Target, a bacterial protein annotated as Pathogenicity locus: MNTSMQELQTIPGVGKSIARDLLDLGIRHVRDLTGRDPERLYHKLSVLRGMHIDRCVLYTFRCSVYYASRKKHDPALLKWWNWKDDKIGKTGRPSAGATTVQQRQESRPDPMGSPSWKGKS

Starting design, an 88-residue minibinder: DDEERLERFKRRLRRAFRRIFRRFGAGREIREAALRFADYFTSEPDDEEVDRYFENFLERHSDEFARRLARALRRAFRRRLREFRRRR

The predicted pose of the binder on its target:
């Protein structure tokens, strides 16, 4: 039904493709996102499609659950990039201005070569 | 209306991206990630959102091929966005 597709696309960052994803996950209304676990939705989608799903979709799912769960929204929390892993910590939500240390990026070590993704099978 | 205008922009953007994927020989995972990008917008994209997407894309795909591809995709995106904005 076009009505569910239209409703889901009112969520910030959810266009036609992600609205289809939500429908295929059994989400027909914005309200259906209340209380859902965005990590489980993301993993179910990966299983459903049989492929790795771009991680921005997880960030959008996090934003979508927040959107559905509140009547009023902080405009910054409607931006999907604020729902990246380094922004949400253990709480699952972006912190409001709690960072106190100067923002130096630590170098990540380069991988020491391609790790074998298997042992034996 | 505005919804139809946005959908035409997204279709033109996807078409431009597909031409670039063919030219670069982009694999399925990269093509899928980039095409979903067009669907993140429910209204006119702002420049910050575009920049954040390509930063996030390059966090996952950081080799030289991905950098060259991202530059081509970003250029195509900005061209289509300029055309979209001209209608107003």

The target site combines helical residues, including K16, S17, D21, C56, W80 and W81, with loops at G13–G15, G50–D54 and S116–G119. All structures and binding effects described here are computed rather than measured. The starting design, which has no reliably predicted pose, is the first baseline, and each round changes the best design so far.

Round 1 makes E48F in the binder's third helix, where the glutamate has no assignable contacts. Computed binding goes down. The pose remains uncertain, leaving the loss unexplained.

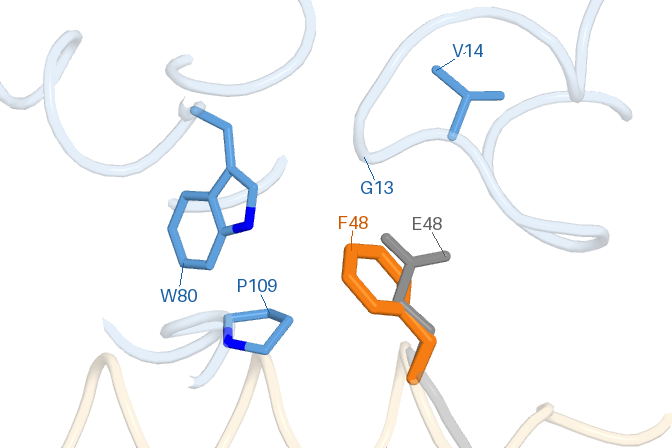
E48F near target G13, V14, W80 and P109, with the old binder laid onto the new pose (old side chain gray, new orange, target blue). Dashes in these pictures mark polar contacts in a single prediction; the description keeps to bonds found in a majority of the models.

Round 2 tries E32I+E59R, replacing glutamates in helices 2 and 3, again without known partners. Computed binding falls. No dependable pose emerges, and the two effects cannot be separated.

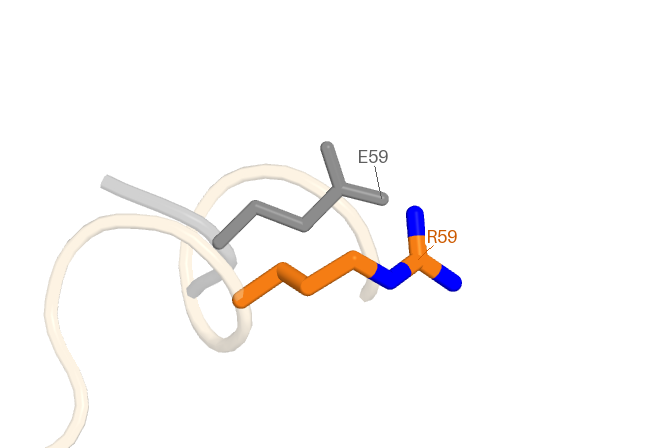
E59R, with the old binder laid onto the new pose and no target residue close enough to draw.

Round 3 introduces Y40S in helix 2, where the tyrosine's contacts are likewise undefined. Computed binding rises sharply, and this becomes the baseline. A pose now appears, with the serine grazing target G13, V14 and G15. A glycine-rich loop offers mostly backbone, so a small side chain probably allows an approach that the ring obstructed.

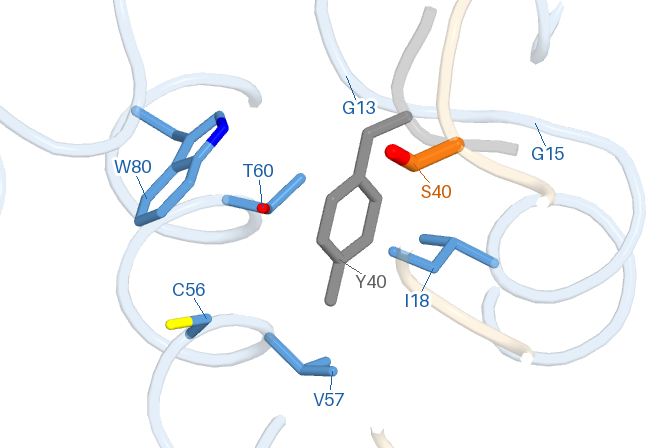
Y40S with target G13, G15, I18, C56 and W80.

In round 4, A33M lengthens a helix 2 alanine that rests against target D54. The result is a large drop in computed binding. The pose becomes unreliable, suggesting that there is too little room for methionine.

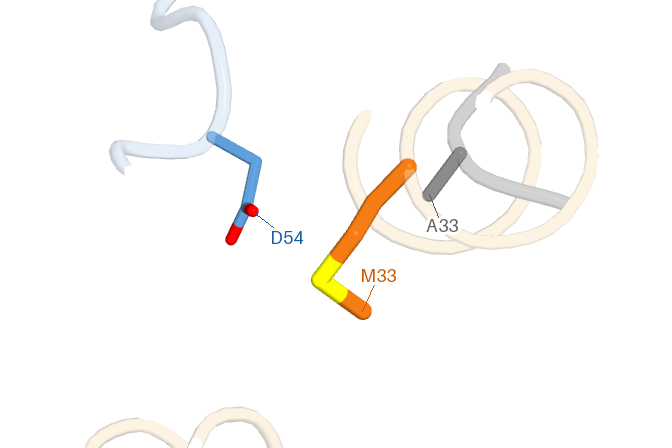
A33M beside target D54.

Round 5 pairs G27P+F37M. The binder's loop glycine has no lasting target contact, while F37 in helix 2 only brushes target W80. Computed binding goes down steeply, and no clear pose survives. Proline restricts the backbone and methionine removes a ring that may support the fold, so either could be responsible.

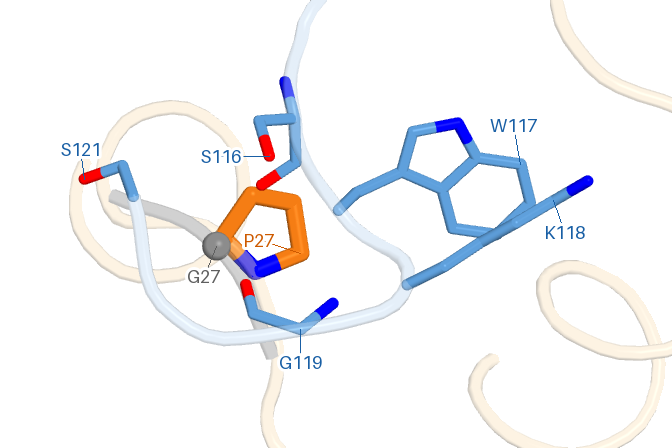
G27P laid onto the earlier design's pose, near target S116–G119 and S121.

Round 6 tests F57Y+E59K in helix 3. Binder F57 lightly touches target W117, and E59 forms a salt bridge with target K84. Computed binding falls far below the baseline. The pose is lost; placing one lysine opposite another is a plausible cause, though the added tyrosine hydroxyl may also matter.

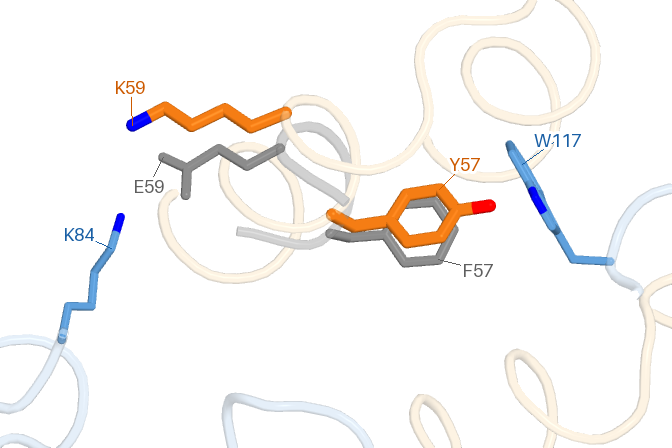
F57Y+E59K laid onto the earlier design's pose, with target K84 and W117.

Round 7 combines R52P+N56H+R60Q+F65E. In helix 3, R52 lies against target W81 and near the like-charged K87, N56 packs against target C56 and hydrogen-bonds to K84, and R60 hydrogen-bonds to target Y59 while crowding R55. F65, in helix 4, skims target K118. Computed binding goes up, and all four changes carry forward.

In a shifted pose, P52 contacts target W80 and W81, H56 lies along target D54–C56 and hydrogen-bonds to D54, and Q60 grazes target R108 and D110. E65 packs against target W117 and forms a salt bridge with K118. Binder F24 and G27 gain backbone hydrogen bonds to target K118 and W117 respectively, while binder E49 leaves target W80. Relieving two repulsions and adding a charge pair probably helps, but no single change can be credited.

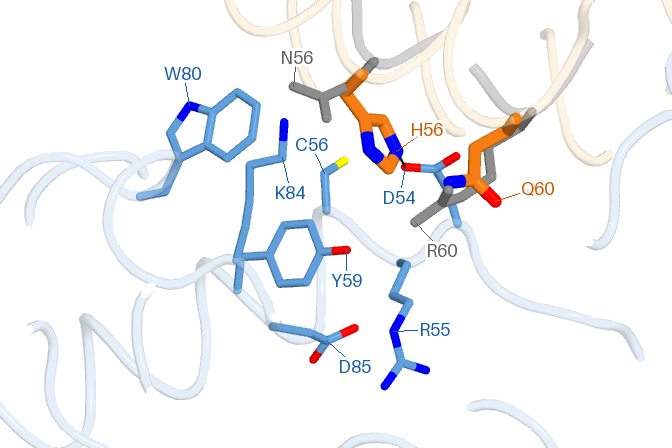
N56H and R60Q with target D54, R55, C56, Y59 and K84.

Round 8 applies F37M+S43Q to a helix 2 residue and a loop residue, neither now in steady contact with the target. Computed binding drops heavily. The replacements make no contacts either, yet binder F24 and G25 lose their hold on target W117–G119, pointing to an indirect effect on the binder's shape.

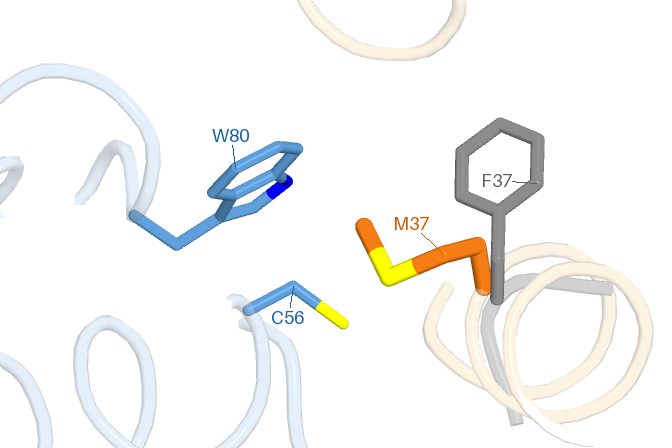
F37M near target C56 and W80.

Round 9 makes G27P+H61Y in two binder loops. G27 shares a backbone hydrogen bond with target W117, and H61 packs against that tryptophan. There is a steep fall in computed binding, with no trustworthy pose. Proline lacks an amide hydrogen and may disrupt the backbone pairing, although the tyrosine's part is unresolved.

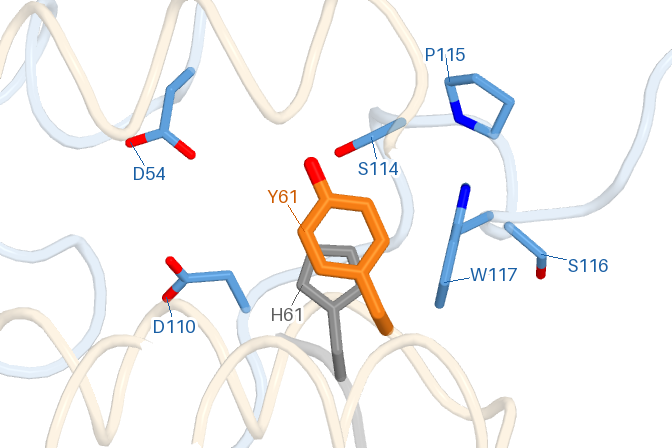
H61Y with target D54, D110 and S114–W117.

Round 10 returns to the alanine against target D54 with A33H. Computed binding goes down sharply, and the pose again becomes uncertain. Since both a flexible chain and a polar ring fare badly here, size is the likely constraint.

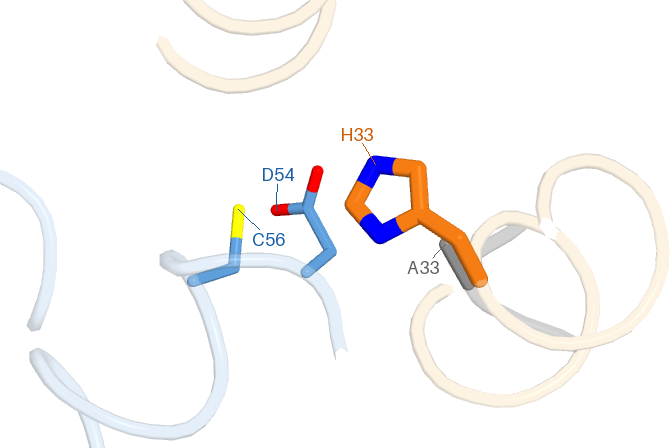
A33H beside target D54 and C56.

Round 11 tries F37M+S43Q+D63S. The first two positions lie clear of the target, while loop residue D63 touches target P115 and hydrogen-bonds to W117. Computed binding ends up much lower. None of the replacements holds a contact, and the pose shifts: binder R36 reaches target S17 and binder H56 reaches target W80, but F24 and G25 again release target W117–G119. Round 8 showed a large loss without D63S, so the serine need not be the cause.

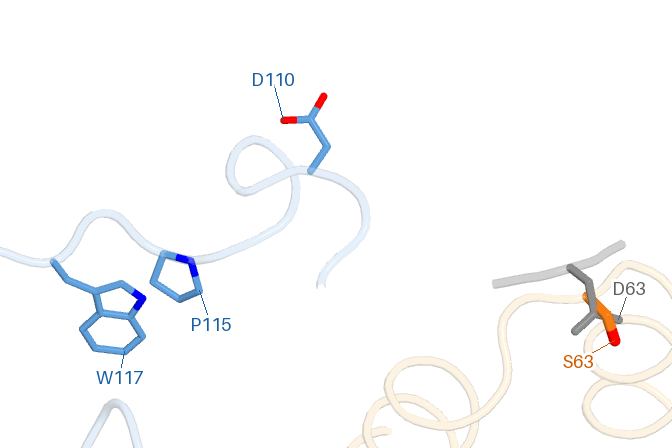
D63S with target D110, P115 and W117.

Round 12 introduces R8E+Y53F. R8 in helix 1 has no stable target partner, and Y53 in helix 3 sits against target C56 and W80. Computed binding rises, giving a new baseline. E8 stays out of contact, F53 keeps both neighbours, and binder F57 now packs against target W117. Dropping the hydroxyl may suit this nonpolar patch, and the charge reversal may ease repulsion within the arginine-rich binder; their shares are unknown.

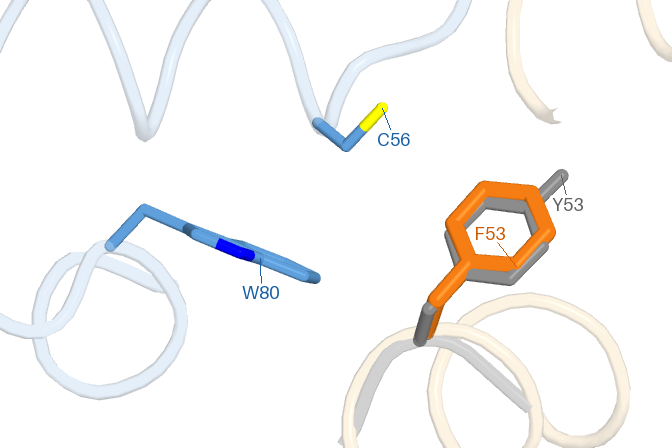
Y53F against target C56 and W80.

Round 13 tests F37M+S43Q+H61Y, of whose original residues only H61 touches the target, at W117. Computed binding declines greatly. Y61 retains that contact, and binder D63 loses target P115, which seems too little to explain the fall. The recurring F37M+S43Q pair remains suspect.

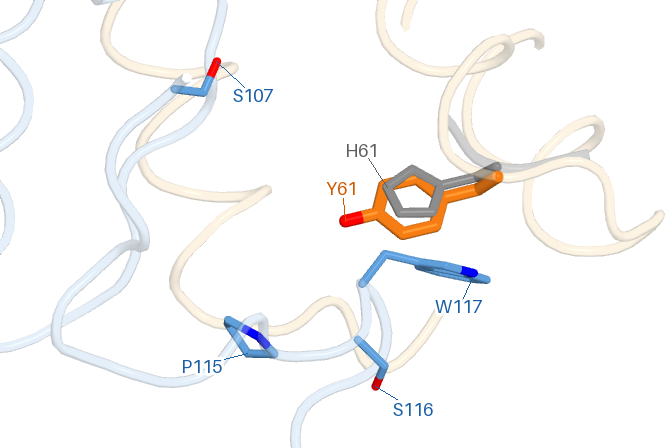
H61Y with target S107, P115, S116 and W117.

Round 14 combines G27P+H61Y+D63S, replacing three binder residues that all engage target W117, with D63 also touching P115. Computed binding holds about level, and the baseline stays. P27 packs against target P111 and W117, Y61 against target D110 and P111, and S63 hydrogen-bonds to target D110. These contacts may offset the lost backbone bonds to target W117–G119, so the cost of G27P+H61Y appears to depend on context.

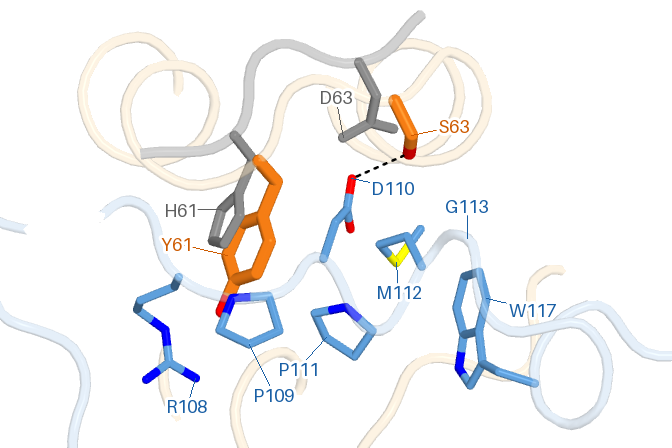
H61Y and D63S with target R108–G113 and W117.

Round 15 makes E32D+S43Q+S62R. E32 in helix 2 rests on target M51; of the loop serines, S43 is out of contact and S62 brushes target S107. Computed binding goes up, and the three changes are kept. D32 still meets target M51, while Q43 and R62 have no steady partners. Binder T42 gains target Q9, and binder R36 leaves target I18. Binder E29 loses a hydrogen bond to target H52 but escapes the like-charged D54, which may help. The gain cannot be assigned to one change, but tolerance of S43Q here implicates F37M in the earlier losses.

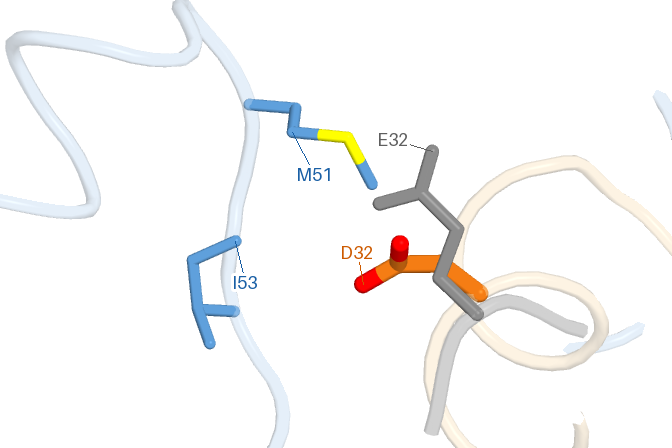
E32D beside target M51 and I53.

Round 16 pairs G27P+V50G. G27 bonds to the backbone of target W117, while V50 in helix 3 has no regular target contact. Computed binding goes down by a wide margin. Neither replacement holds the target, and the pose moves. Binder R36 gains target I18 and V57, but the backbone bonds to target W117–G119 and the salt bridge from binder E7 to target K16 disappear, and binder E29 nears target D54 again. Proline probably disturbs the pairing without round 14's compensation, and glycine may weaken the helix.

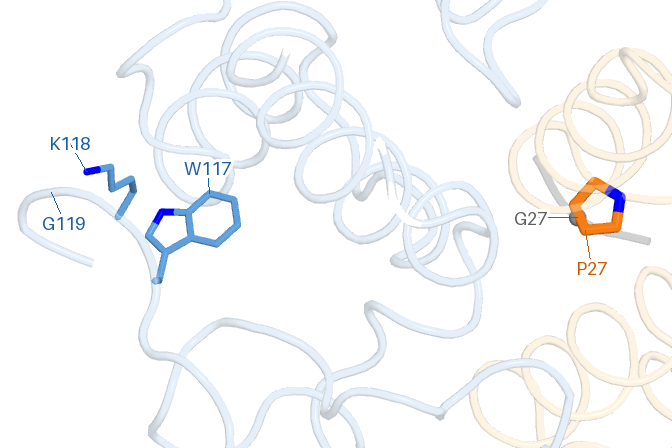
G27P near target W117, K118 and G119.

The best design comes from round 15, with a confidently predicted interface and computed binding far above the start. It carries R8E+E32D+Y40S+S43Q+R52P+Y53F+N56H+R60Q+S62R+F65E.

Final design: DDEERLEEFKRRLRRAFRRIFRRFGAGREIRDAALRFADSFTQEPDDEEVDPFFEHFLEQHRDEEARRLARALRRAFRRRLREFRRRR

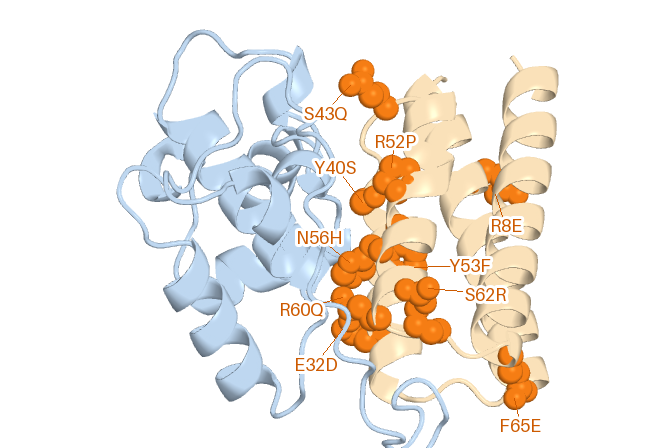
The final complex, with the target pale blue, the binder pale orange and side chains that differ from the start as orange spheres.

The predictions favor a binder that surrounds target W117, using nonpolar F24, I30, F57, A66 and L69 together with H61, D63 and E65, and that pairs the backbone of F24, G25 and G27 with target W117–G119. At the patch formed by target C56, W80 and W81, they favor nonpolar rings such as binder P52 and F53, with H56 hydrogen-bonding to nearby target D54. Acidic binder residues E7, E48, E59 and E65 meet target K16, K79, K84 and K118 respectively, while binder R36 pairs with target D21.

The clearest preferences, from single changes, are for small side chains at binder position 40, facing the target's glycine-rich loop, and at position 33, against target D54. Combined changes argue more tentatively for keeping F37, and for avoiding positive charge at binder positions 52, 59 and 60, and proline at 27 unless other contacts replace its backbone pairing.